# Fitting a minibinder to a hemerythrin family protein

Oily surfaces reward close packing, but burying a charge or crowding a neighbour can cancel the gain. This site, on a hemerythrin family protein from Desulfuromonadia, poses that problem with helices that mix leucines, methionines and aromatic rings with lysines and an arginine.

Target sequence: MALISWSDSLSVKVKQFDDQHKKLVDMVNQLFDAMKAGKGNQVMGDILKSLIQYTQTHFAAEERIMKQYGYPDFEAHKKEHNALVMQVLDLQKQFQEGKAVLTQNVMTFLRDWLSKHIQGDDKKYGVYLNGKGVS

The starting binder, 69 residues in three helices: QSFFDLVEEFTNVAQEPPKNSERRARRLTRLLEELYKKIQEEEKKGESSEEAREKGAALIIIIIIAAII

Backbone model:
Amino acid sequence: MALISWSDSLSVKVKQFDDQHKKLVDMVNQLFDAMKAGKGNQVMGDILKSLIQYTQTHFAAEERIMKQYGYPDFEAHKKEHNALVMQVLDLQKQFQEGKAVLTQNVMTFLRDWLSKHIQGDDKKYGVYLNGKGVS
Amino acid sequence: QSFFDLVEEFTNVAQEPPKNSERRARRLTRLLEELYKKIQEEEKKGESSEEAREKGAALIIIIIIAAII
């Protein structure tokens, strides 16, 4: 059974971003499966590199569309994207070095992010873009 | 409770339709704290480089799931 199964509940109602999210889900499932199978550093490192590169590409696409259509919370989203990428790149470096020093910074970031995003602000940018005719 | 079981439970809770967003957030926060505690316990035991790499990859998974959901 896959770690994440795509369902319509995950949709942001913008086809481009749903397609990109599906690809991220596929890459996340591949990484988790490789972890559980004990595939080794090169296999996991290759999947991880692809996943991180695609995450950055996806964030850039979201930021471009948000800016193009004047999304009011664009700057806040860009800051969150940058902070997330910084955390992920640091963890990738630790992965390459054979270390996993879990810093309080990573935990604080995740705790703050969960508090903000799960409590009510999910998918607001999709609703905004739909009002601008993007779907 | 294994480390992989905690990652799976986190992901399952994150995918639930938000019937009560505050309750979901509390459950995810609790699971995140359990993961942190388990990671620290394994670090104290002198884990291998391979075990450390798996934990790092799992944290990246959780961060990206949080960004998608």

All structures and binding effects here are computed, not measured. Substitutions always belong to the binder, and each trial is compared with the running best, initially the starting design.

## Trial 1: I62L/I68L

What happens when two isoleucines become leucines? Binder I62 has no steady contact, while I68 rests on target H21 and L24.

Result: Affinity is expected to hold level, and the starting design stays. L68 keeps both partners and L62 only grazes target L110, so the swaps appear chemically conservative.

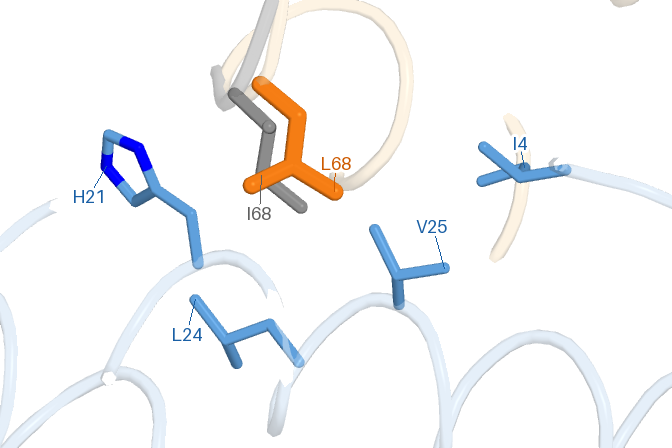
I68L near target H21 and L24, with the old side chain gray, the new one orange and target residues blue. Each close-up shows one of several predicted models, with close polar atoms joined by dashes; the text goes by what most predictions agree on, which may be fewer bonds.

## Trial 2: F10Y/L32S/I68W

How do larger aromatics and a serine fare? Binder F10 touches target L114, L32 lies against target M107, L110, R111 and L114, and I68 meets target H21 and L24.

Result: The set is expected to reduce affinity. Y10 and S32 barely reach the target and W68 finds no steady partner, so lost packing is a plausible cause.

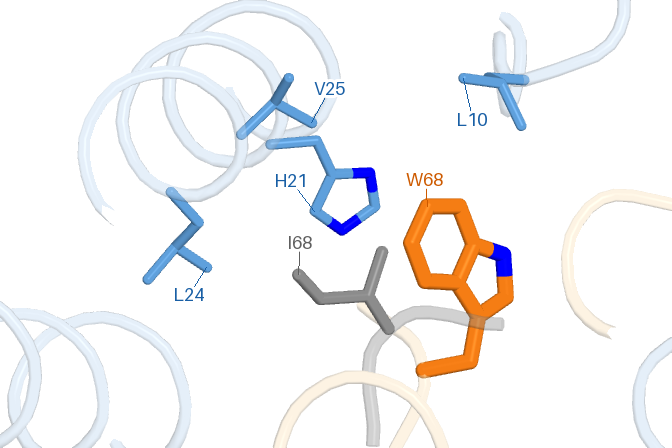
I68W with target H21, L24 and V25.

## Trial 3: L32F/E47R/A67Y

Is there room for two more rings and a reversed charge? Binder L32 covers the target's M107 patch, E47 brushes target A100, and A67 touches target F59.

Result: Predicted affinity falls. F32 keeps leucine's partners, R47 has none, and Y67 reaches target W113 and H117. The binder shifts, perhaps to accommodate the bulk.

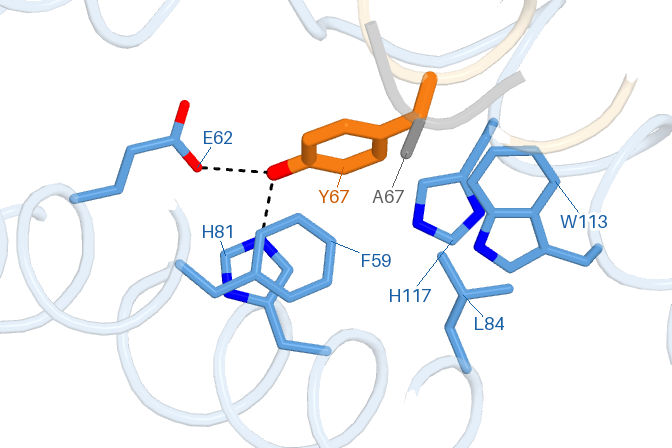
A67Y with target F59, W113 and H117.

## Trial 4: F10H/A52E

Can polar residues replace two nonpolar ones? Binder F10 sits on target L114, and A52 on target K99 and A100.

Result: This pair is expected to reduce affinity. Neither new residue holds a contact and the binder moves, suggesting that nonpolar packing is given up for little return.

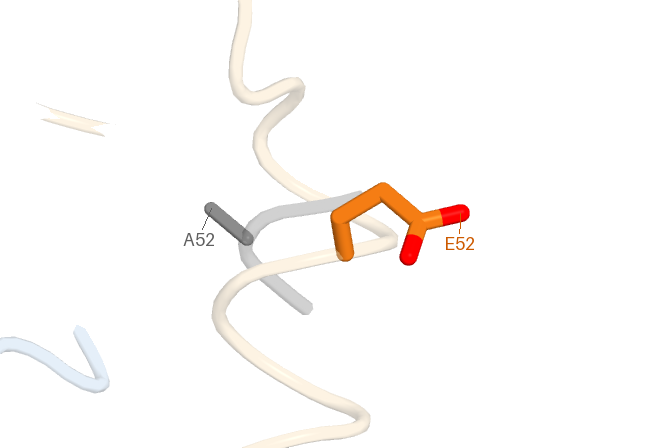
A52E, with the old binder laid onto the new pose and no target residue near enough to draw.

## Trial 5: V7W/A58Y

What if two small side chains become large aromatics? Binder V7 leans on target F32, and A58 skims target M35.

Result: Predicted affinity drops sharply. No reliable bound arrangement emerges, so crowding is only a guess, and neither substitution can be singled out.

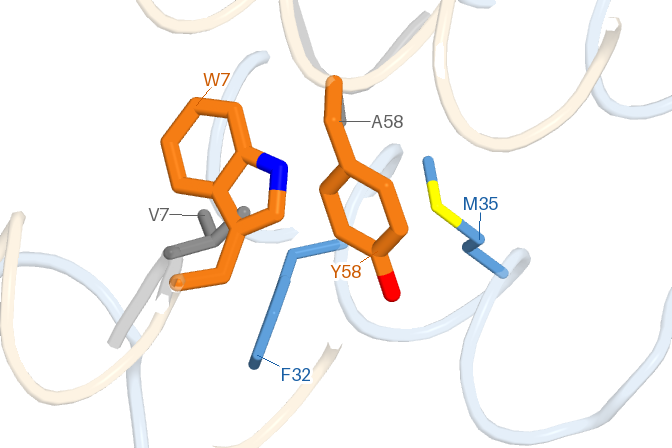
A58Y and V7W with target F32 and M35.

## Trial 6: F4Y/E54L/A58F

Does the surface around target M35 suit tyrosine, leucine and phenylalanine? Binder F4 contacts target F32 and M35, while E54 and A58 only graze M35.

Result: The combination is expected to enhance affinity and becomes the running best. Y4 adds contact with target K36 and a hydrogen bond to the M35 backbone. L54 meets target G40, N41, M44 and F95, and F58 nestles against target L3, V28, L31, F32 and M35. Together they probably bury more oily surface.

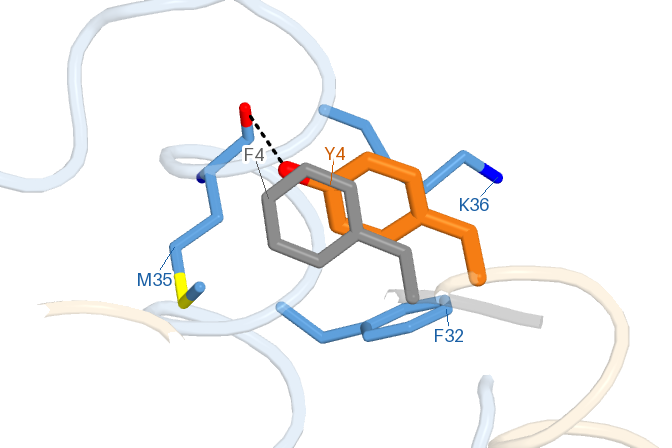
F4Y with target F32, M35 and K36.

## Trial 7: Y4L/A25L/R53E

What do two leucines and a charge reversal do? Binder Y4 hydrogen-bonds to target M35, A25 touches target I118, and R53 bonds to the backbone of target F95 and K99.

Result: The set is expected to reduce affinity greatly. L25 gains target L114 and S115, but L4 loses M35 and E53 barely reaches the target. Neither L4 nor E53 can donate a side-chain hydrogen bond, which may explain the cost.

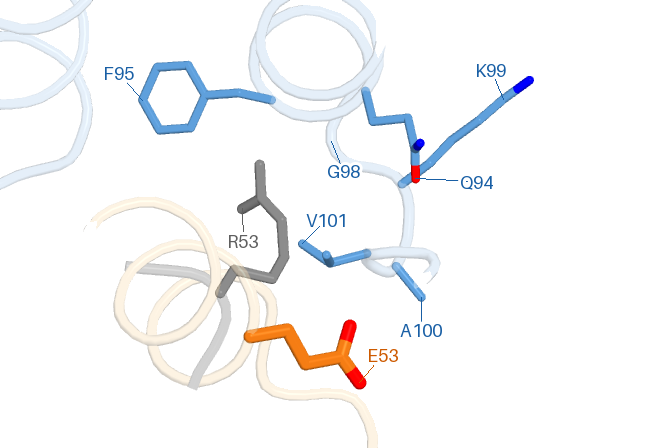
R53E with target F95, G98 and K99.

## Trial 8: Y4E/R53K/A67S

Can other polar groups serve here? Binder Y4 and R53 bond to the target backbone, and A67 touches target L84 and W113.

Result: A large loss of affinity is predicted. E4 and K53 still pack but lack those bonds, and S67 keeps only W113. Placing a carboxylate against target F32 and M35 is probably costly.

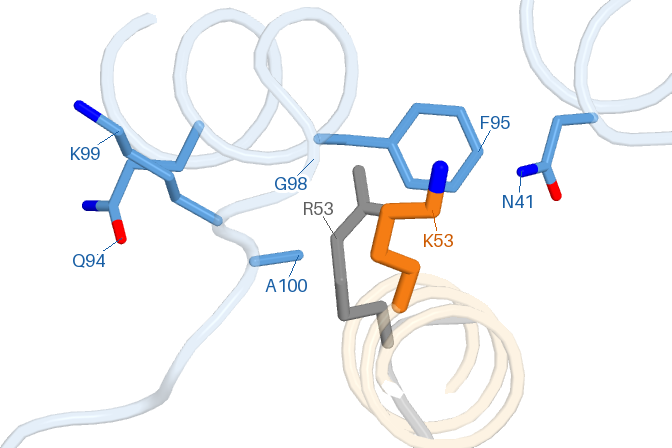
R53K with target F95, G98 and A100.

## Trial 9: Q15G/Y36P/I68L

How do glycine and proline behave in these helices? Binder Q15 contacts target I4, Y36 covers target L102 and M107, and I68 meets target L24 and F59.

Result: These changes are expected to reduce affinity steeply. G15 bonds through its backbone to target S9, P36 keeps only M107, and L68 touches target H21. Binder Y4 loses its hold on target F32 and M35. Helix disruption seems likely, since I68L was tolerated earlier.

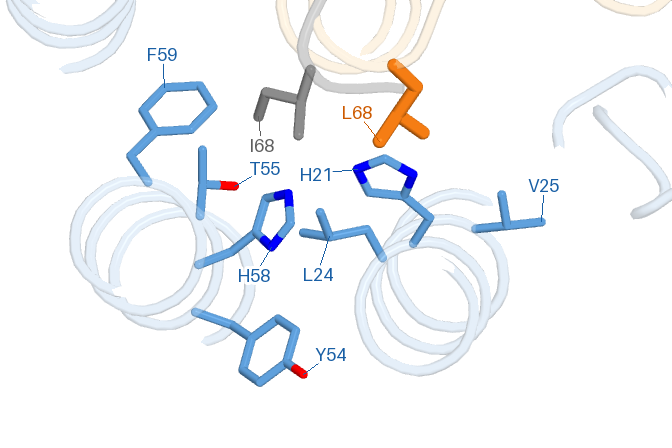
I68L with target H21, L24 and F59.

## Trial 10: Y4M/A67F

What if one position loses a ring and another gains one? Binder Y4 spans target F32, M35 and K36, while A67 adjoins target L84 and W113.

Result: Expected affinity declines. M4 loses K36 and the hydrogen bond, and F67 trades L84 for target H117. The salt bridge from binder E8 to target K36 also disappears, so the cost may be spread out.

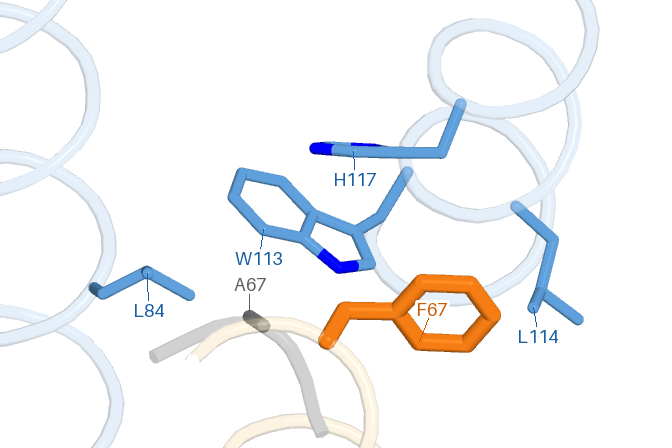
A67F with target L84, W113 and H117.

## Trial 11: A67G/I68V

What does trimming the end of helix 3 do? Binder A67 touches target L84 and W113, and I68 touches target L24 and F59.

Result: The pair is expected to enhance affinity and is carried forward. G67 makes only glancing contacts, V68 meets target W113, and the backbone of binder I63 hydrogen-bonds to W113. Less bulk may let the helix settle closer.

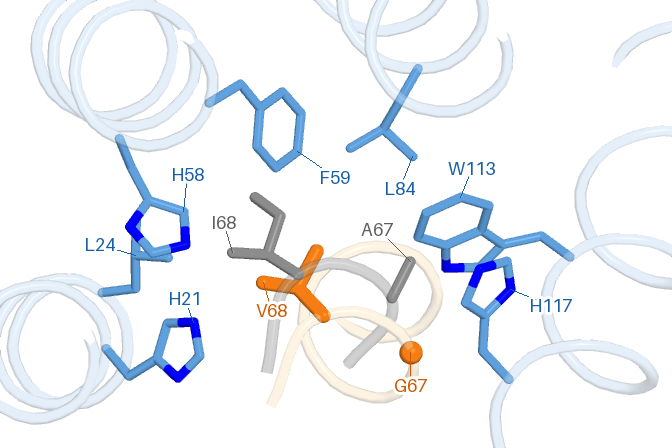
I68V and A67G with target L24, F59 and W113.

## Trial 12: F3M/L28F/R53A

How does redistributing bulk across the helices play out? Binder F3 brushes target M35, L28 contacts target I118, and R53 grips the backbone of target F95 and K99.

Result: Weaker binding is predicted. M3 has no steady partner, F28 moves to target L114, and A53 retains only packing against F95. The binder shifts, possibly because arginine's bonds are gone.

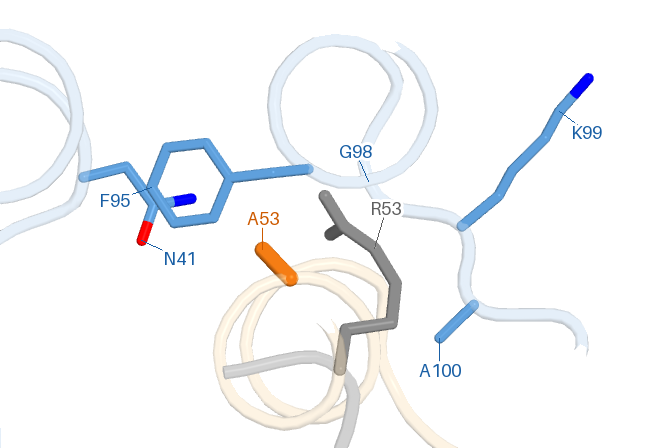
R53A with target F95, G98 and K99.

## Trial 13: T29D/E43L/R53K

Does rearranging the charges matter? Binder T29 skims target L114, E43 has no steady partner, and R53 bonds to the backbone of target F95 and K99.

Result: Affinity is expected to stay similar, so the running best stands. D29 forms a salt bridge with target R111, L43 touches target A100, and K53 bonds to the backbone of target G98. Lost packing by binder L32 may offset these gains.

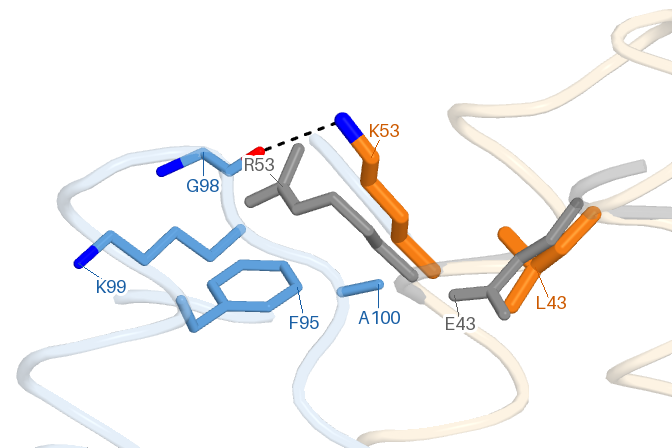
R53K and E43L with target G98, K99 and A100.

## Trial 14: E33D/Q40M/I63S

What comes of a shorter acid, a methionine and a serine? Binder E33 pairs with target R111, Q40 lacks steady contacts, and I63 touches target L110 while its backbone bonds to target W113.

Result: The trio is expected to enhance affinity and becomes the running best. D33 and S63 preserve the old interactions, and M40 just grazes target L102. The contacts do not explain the gain.

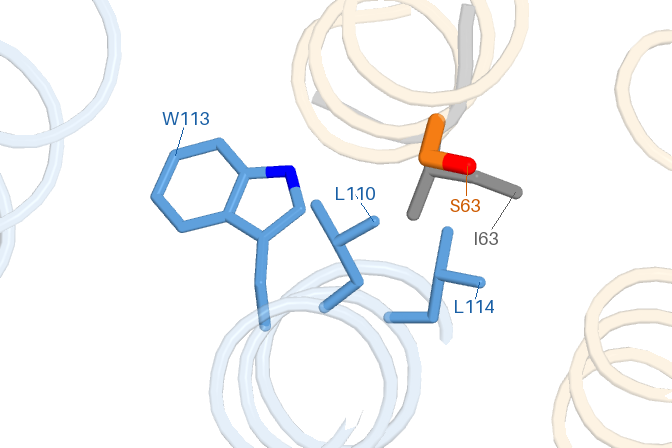
I63S with target L110, W113 and L114.

## Trial 15: A66V/I69L

Does reshaping the binder's tip matter? Binder A66 brushes target L114 and I118, and I69 rests on target I4 and L10.

Result: Little change in affinity is expected, and neither substitution is kept. V66 packs against L114, while L69 exchanges L10 for target H21 and V25, apparently an even trade.

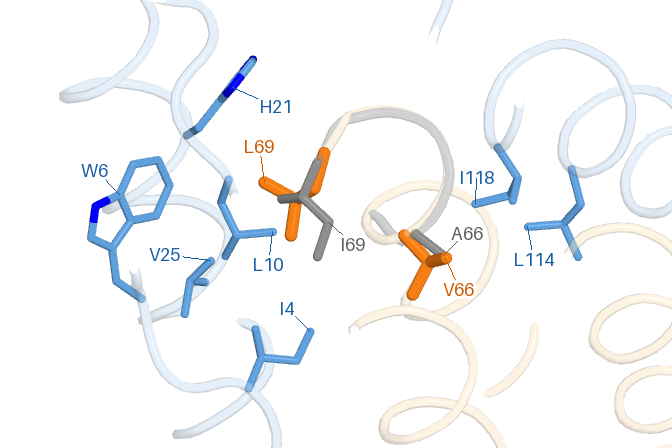
I69L and A66V with target I4, H21, V25 and L114.

## Trial 16: L32E/A66V/V68L

How does an acid fare alongside two larger nonpolar residues? Binder L32 covers the target's M107 patch, A66 skims target L114 and I118, and V68 touches target H21.

Result: Predicted affinity holds steady, leaving the running best in place. E32 still packs on target M107, L110 and L114, probably through its carbon stem, and bonds to the backbone of target R111. V66 meets L114, and L68 meets target F59 and W113.

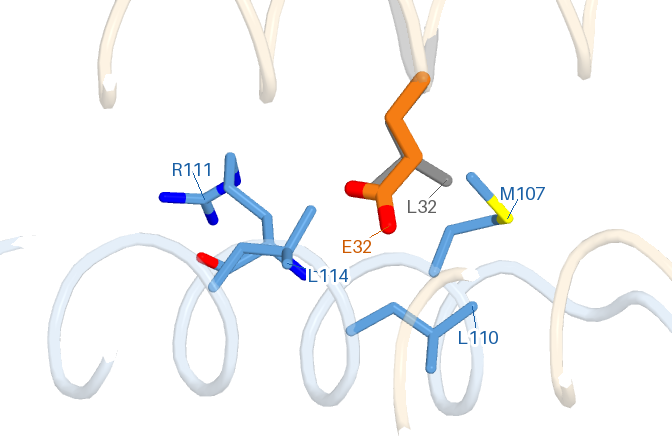
L32E with target M107, L110, R111 and L114.

## Trial 17: T29Q/L32E/I62L

What does that glutamate do in different company? Binder T29 touches target R111, L32 covers the target's M107 patch, and I62 grazes target V28.

Result: The set is expected to reduce affinity. Q29 and E32 make polar bonds to R111, and L62 packs on target V28 and L110. However, E32 now loses target L110 and L114, and the new bonds may not repay that packing.

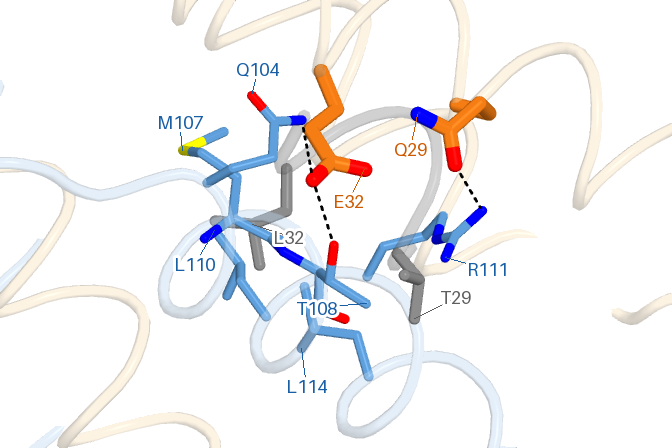
L32E and T29Q with target M107, T108 and R111.

## The overall best design

The design from trial 14 carries F4Y/E33D/Q40M/E54L/A58F/I63S/A67G/I68V. It has a confidently modelled interface and is expected to bind far more strongly than the start.

Final sequence: QSFYDLVEEFTNVAQEPPKNSERRARRLTRLLDELYKKIMEEEKKGESSEEARLKGAFLIIISIIAGVI

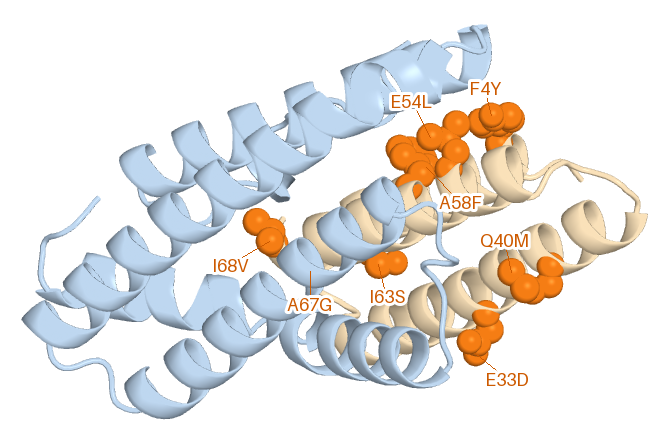
The final complex, with the target pale blue, the binder pale orange and side chains that differ from the start as orange spheres.

## What this target wants

The predictions favor a nonpolar core on binder helix 3: L54 against target M44 and F95, F58 against target V28, L31, F32 and M35, and I60 and I61 around target L91. Binder L32 covers the target's M107 patch, where glutamate is tolerated in one setting.

At the edges, they favor tyrosine at binder position 4, a long basic side chain at 53 to reach the target backbone near G98, and an acid at 33 facing target R111. Near target W113, the preferred design has compact S63, G67 and V68.

Lower predicted affinity accompanies aromatics at binder position 67, tryptophan at 7 or 68, more polar rings at 10, proline at 36, and glutamate or alanine at 53. Every trial changes several residues, so these preferences are inferred from combinations.